How does an antibody hold a helical surface where acidic side chains lie among greasy and aromatic ones? Covering nonpolar groups is usually favorable, but a carboxylate that loses its water needs a polar partner in return. That is the problem posed by this site on L-rhamnose mutarotase from Gammaproteobacteria. All structures and outcomes here are computed rather than measured, and real binding may differ.

Target sequence: MKSWALTIELRNQKAVDIYREMHVNQIPEIHAGDGALAKIGVKTMQIFFMKPNMLFMYMETIDDFIPSREFTHALTLNPKVKEFDDYVHGELLQRVFMNDGPTEWAVMDKFYQFDARPDPVQY

Starting antibody Fv: VH: EVQLVQSGAEVKKPGSSVKVSCKASGYNFAYRRTHWVRQAPGQGLEWIGEIAPLLDEIKYNQKFKDRATLTVDKSTSTAYMELSSLRSEDTAVYYCARNNVRGGNRILDVWGQGTLVTVSS VL: DIQMTQSPSSVSASVGDRVTITCKASQSISDNLAWYQQKPGKSPKLLIYKVGNKMSGVPSRFSDSGSGTDFTLTISSLQPEDFATYFCQQYYSEPLTFGGGTKVEIK

Numbering is sequential along each chain. At the start, heavy N28 makes a backbone hydrogen bond to target E83, and heavy Y31 rests against target M22, E83 and Y87. Heavy R33 forms a salt bridge with target E91, as heavy D56 does with target K14. Heavy L54 meets target Y87, heavy L55 covers target K14, I18 and E91, and heavy V101 touches target D86. This design is the first running best.

Round 1 swaps heavy Y31L in CDR-H1, and the design is predicted to bind more weakly. The tyrosine spans target M22, E83 and Y87, and leucine may cover that patch less well, though the variant cannot be placed reliably enough to check. The swap is dropped.

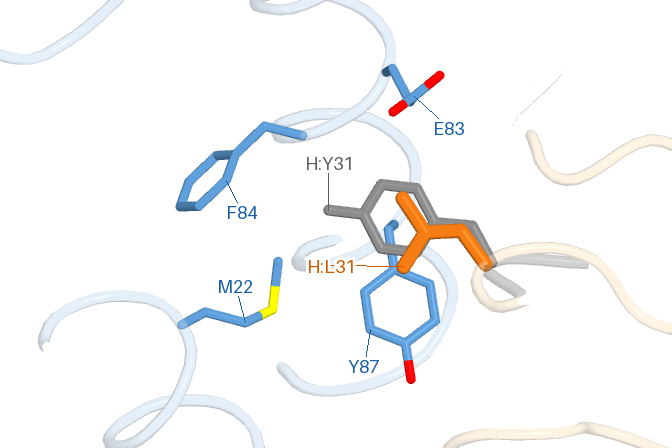
Heavy Y31L beside target M22, E83, F84 and Y87, with the old side chain gray, the new one orange and target residues blue. Here and below, any dashes link polar atoms that lie close in one sampled model; the text follows the consensus of the predictions, so the two can differ.

In round 2, heavy Y31F is expected to give a much weaker binder. Phenylalanine keeps the ring and removes only the hydroxyl, but the tyrosine shows no hydrogen bond to the target, and no dependable pose emerges to explain the drop. The starting design stays.

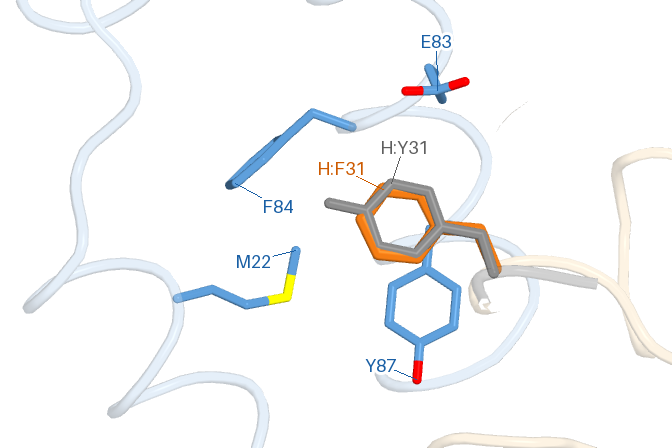
Heavy Y31F with target M22, E83, F84 and Y87.

Round 3 combines heavy N28T, A30T, Y31L and N105K, and the modelled interaction gets stronger. Heavy T28 keeps the backbone hydrogen bond to target E83 and adds another, as suits a hydroxyl beside a carboxylate. Heavy T30 grazes target Y87, heavy L31 retains target E83 and Y87 but gives up M22, and heavy K105 finds no lasting partner. Leucine, unfavorable alone, is thus acceptable in this company. No single swap can take the credit, and all four enter the running best.

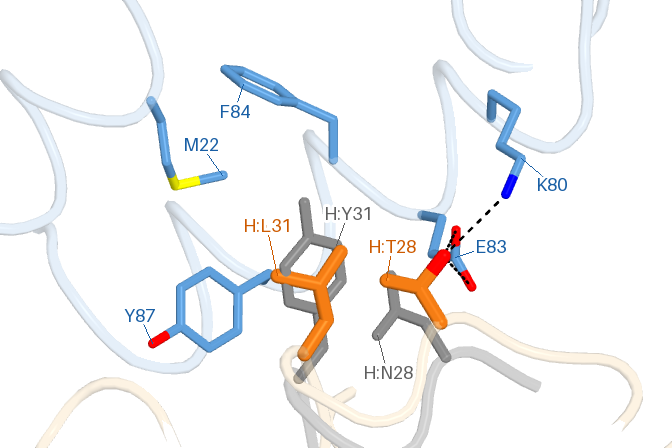
Heavy Y31L and N28T near target M22, K80, E83, F84 and Y87.

With heavy N99A in round 4, the design is predicted to bind more tightly. Neither side chain at this CDR-H3 position holds the target. Nearby, however, heavy R102 gains a hydrogen bond to the backbone of target D85 and settles against target H89, while heavy L55 leaves target K14. The smaller residue may let the loop sit differently, and it is carried forward.

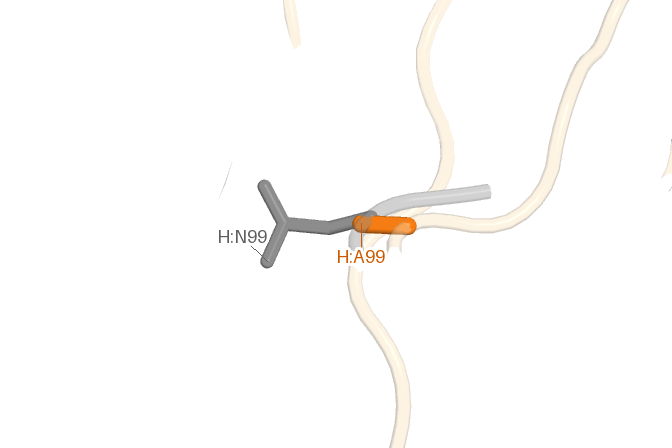
Heavy N99A, with no target residue close enough to draw.

Heavy R33S, in round 5, is predicted to bind far worse. The arginine lies against target E91 and pairs with its charge, whereas the short, neutral serine makes no stable contact. Heavy L55 also loses target E91, heavy D56 its salt bridge to target K14, and heavy R102 its bond to the target D85 backbone. Such widespread losses suggest that the arginine anchors the interface, and it stays.

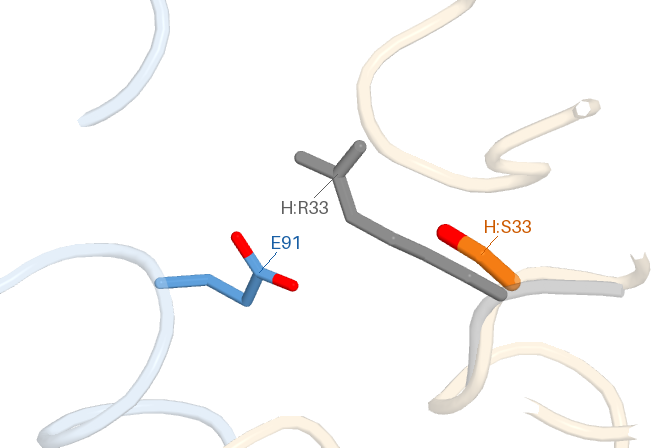
Heavy R33S beside target E91.

Round 6 tries heavy R33L, and the modelled interaction gets much weaker. Leucine offers more bulk than serine but no charge for target E91. There is no trustworthy pose to inspect, yet both replacements fit a need for the salt bridge. The running best is unchanged.

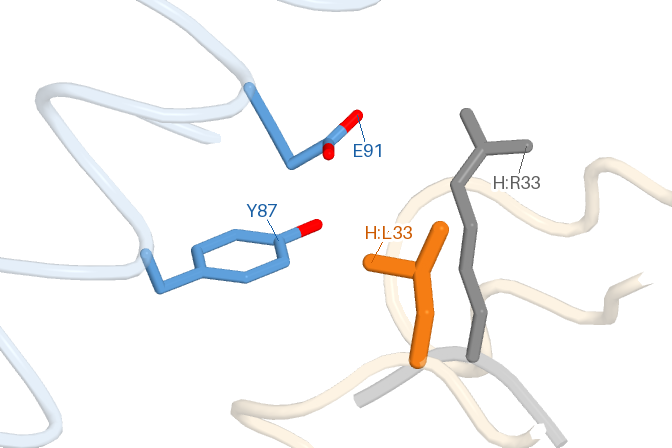
Heavy R33L with target Y87 and E91.

After heavy R32F in round 7, the design is expected to be a stronger binder. The arginine has no regular partner on the target, while the ring lies against target E83, plausibly along its methylene groups. CDR-H3 contacts shift too: heavy N100 hydrogen-bonds to target D86, heavy V101 moves from target D86 to G90 and E91, and heavy R102 releases the backbone of target D85. The gain may come from the ring, the shift or both. The swap is kept.

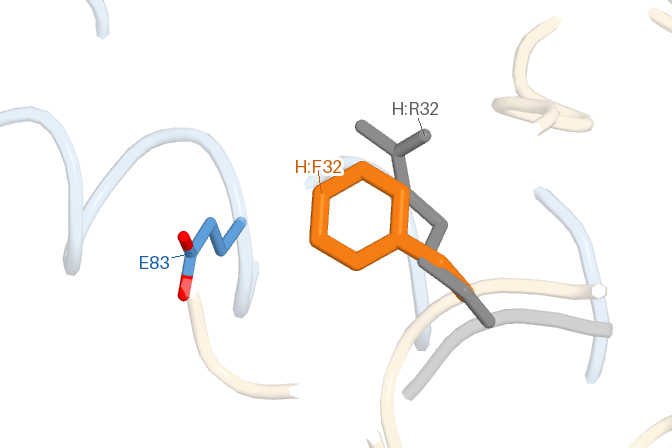
Heavy R32F beside target E83.

Round 8 makes the swap heavy R102H, which is predicted to bind worse. By now the arginine forms salt bridges with target D85 and D86 and leans on target D86 and H89. Histidine, shorter and mostly neutral, keeps none of this, which probably explains the loss. Heavy N100 also loses its hydrogen bond and heavy V101 returns to target D86. A new contact between heavy K105 and target E91 does not appear to compensate, and the arginine remains.

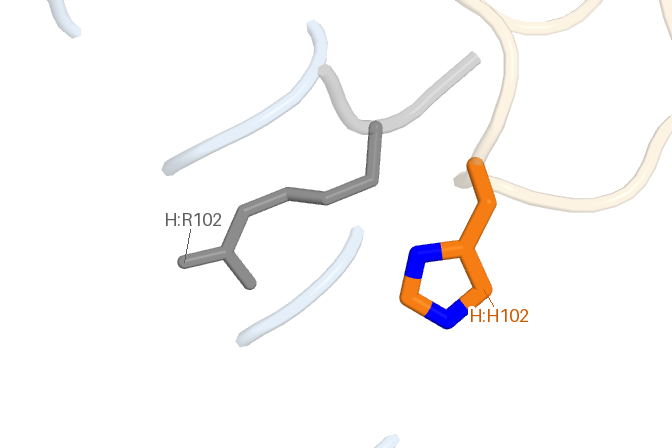
Heavy R102H, with the old binder laid onto the new pose and no target residue near enough to draw.

In round 9, heavy T28N, F32R, N100L and I107V together are predicted to bind much more weakly. Heavy N28 only brushes target E83 where threonine hydrogen-bonds, and heavy R32 loses the ring's contact with that glutamate. Heavy L100 has no polar side chain for target D86 and leaves it, while heavy position 107 stays off the target. Loosening both acids is a likely cause, though the swaps cannot be separated. None is kept.

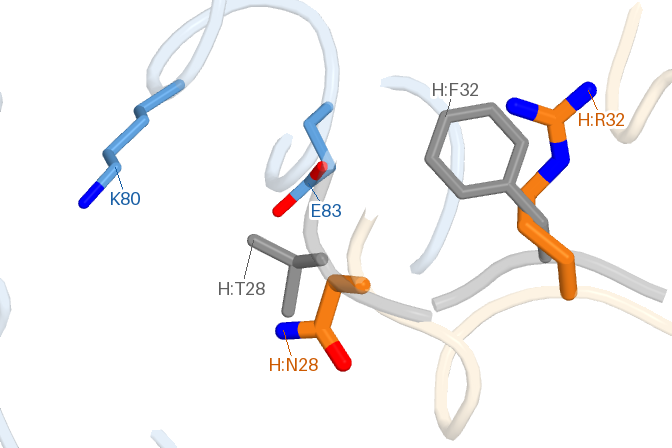
Heavy T28N and F32R near target K80 and E83.

Light N32D, in round 10, leaves predicted binding about the same. This CDR-L1 position makes no persistent target contact as either amide or acid, so the added charge seems to matter little. The running best keeps the asparagine.

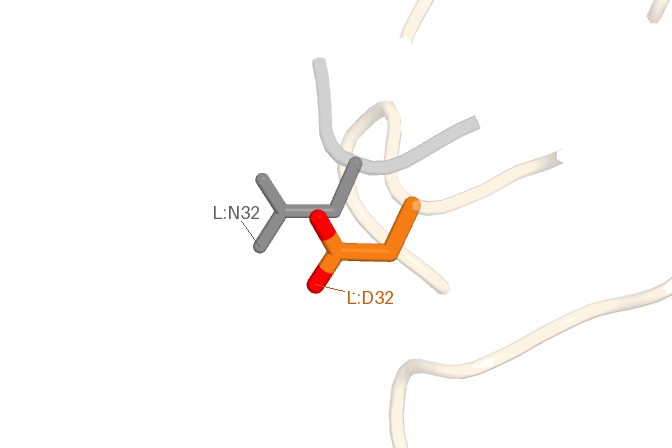
Light N32D, with no target residue within drawing distance.

Round 11 brings heavy P53I, heavy G104A and light E94Y, and the design is predicted to bind better. None of these positions engages the target before or after. Elsewhere, heavy V101 trades target G90 for Y87 and heavy R102 reaches target G90. Less favorably, heavy N100 loses its bond to target D86, and heavy K105 comes near the like charge of target R11. Replacing proline and glycine changes backbone freedom and may reshape the loops, but the contacts do not settle the cause. All three swaps join the running best.

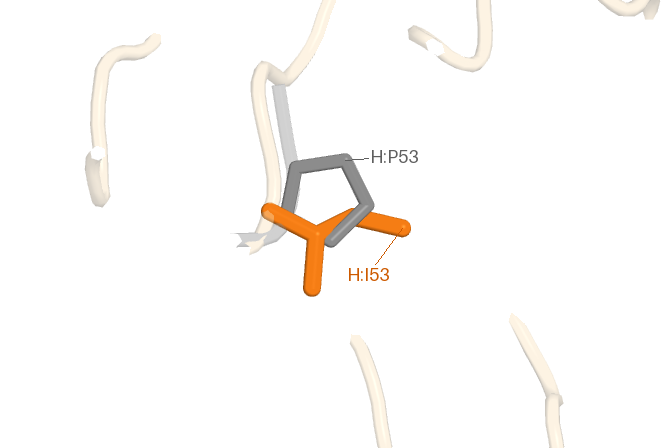
Heavy P53I, with no target residue close enough to show.

With heavy V101H in round 12, the modelled interaction gets weaker. Histidine keeps valine's contacts with target Y87 and E91 and adds D86, and heavy L55 regains target K14. However, heavy R102 and K105 both come away from target G90, and the lysine's hydrogen bond to that backbone breaks. The larger, more polar ring may displace its neighbors. Valine stays.

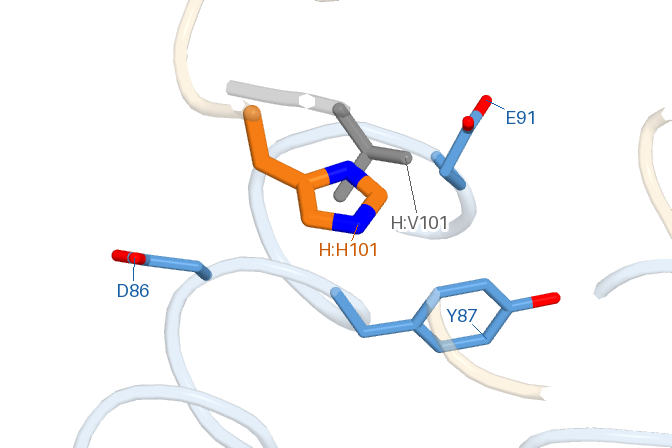
Heavy V101H among target D86, Y87 and E91.

Round 13 tests heavy F32Y, which is expected to bind about equally well. The ring still lies on target E83, and tyrosine adds a hydrogen bond to it. That bond may merely repay the cost of taking the polar groups out of water. Phenylalanine is retained.

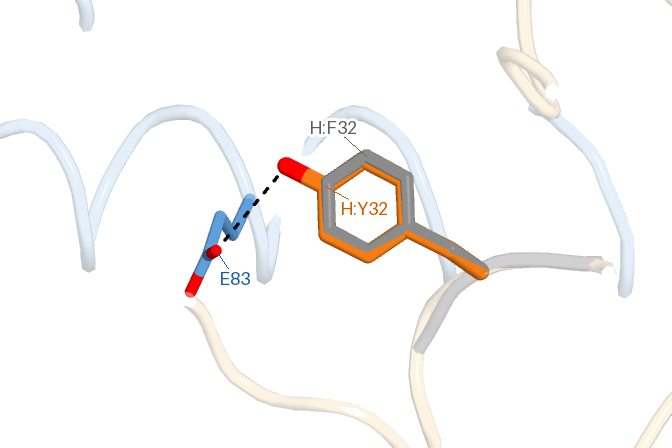
Heavy F32Y beside target E83.

Heavy F32M, L55V, V101I and R102D, in round 14, are expected to make a far weaker binder. The variant has no reliable placement, so any explanation rests on the old contacts. Aspartate would put a negative charge where arginine pairs with target D85 and D86, making repulsion a plausible cause. The other swaps alter side chains that cover target E83, I18, Y87 and E91, and may contribute too. The set is discarded.

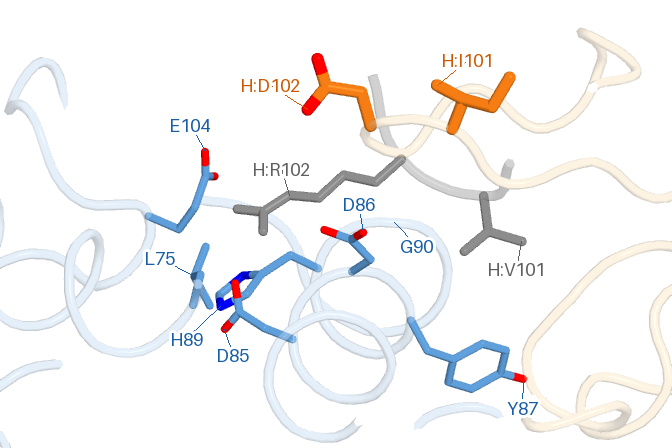
Heavy R102D and V101I, with the variant laid onto the earlier design's pose, near target D85, D86, Y87, H89 and G90.

Round 15 combines heavy L31I, L55F and R102K, and the design is predicted to bind far worse. Heavy I31 adds target F84 to its contacts, and heavy F55 adds target K14 and L92. Heavy K102, though still positive, loses the salt bridges and touches only target D86. Lysine may be unable to mimic arginine's broad guanidinium group, or the reshaped nonpolar residues may fit poorly despite touching more. These swaps are dropped.

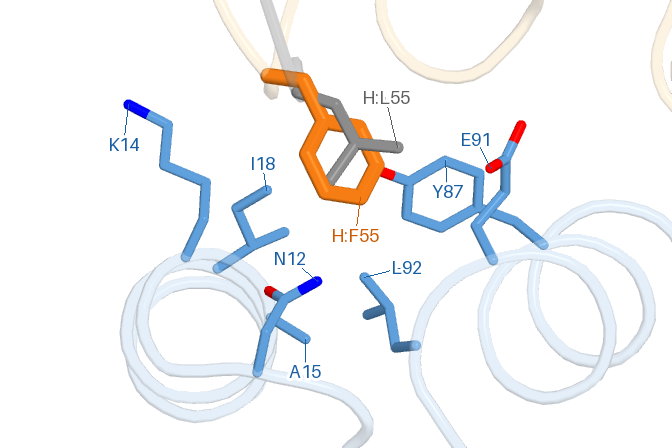
Heavy L55F near target K14, I18, Y87, E91 and L92.

The overall best is the design from round 11, carrying heavy N28T, A30T, Y31L, R32F, P53I, N99A, G104A and N105K with light E94Y. It is predicted to bind far more tightly than the start, and its interface is modelled with confidence.

Final sequence: VH: EVQLVQSGAEVKKPGSSVKVSCKASGYTFTLFRTHWVRQAPGQGLEWIGEIAILLDEIKYNQKFKDRATLTVDKSTSTAYMELSSLRSEDTAVYYCARANVRGAKRILDVWGQGTLVTVSS VL: DIQMTQSPSSVSASVGDRVTITCKASQSISDNLAWYQQKPGKSPKLLIYKVGNKMSGVPSRFSDSGSGTDFTLTISSLQPEDFATYFCQQYYSYPLTFGGGTKVEIK

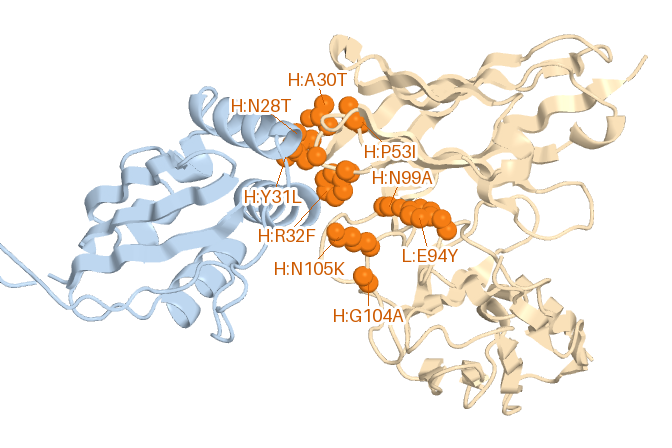
The whole final complex, with the target pale blue, the binder pale orange and side chains that differ from the start as orange spheres.

For this target, the predictions favor arginines placed against the acids: heavy R33 for target E91, and heavy R102 for target D85 and D86. Target E83 suits a small hydrogen-bond donor at heavy 28 and an aromatic ring, phenylalanine or tyrosine, at heavy 32. Medium-sized nonpolar side chains at heavy 31, 54, 55 and 101 cover target I18, Y87 and the neighboring glutamates, although leucine at heavy 31 is favored only alongside other swaps. Heavy K105 bonds to the backbone of target G90 despite the nearby target R11, and alanine at heavy 99 seems to help indirectly.

The predictions argue against removing either arginine, putting histidine at heavy 101, or stripping the partners of target E83 and D86 together. They also give little reason to chase extra contacts, since an added hydrogen bond or a wider footprint does not by itself strengthen the modelled interaction.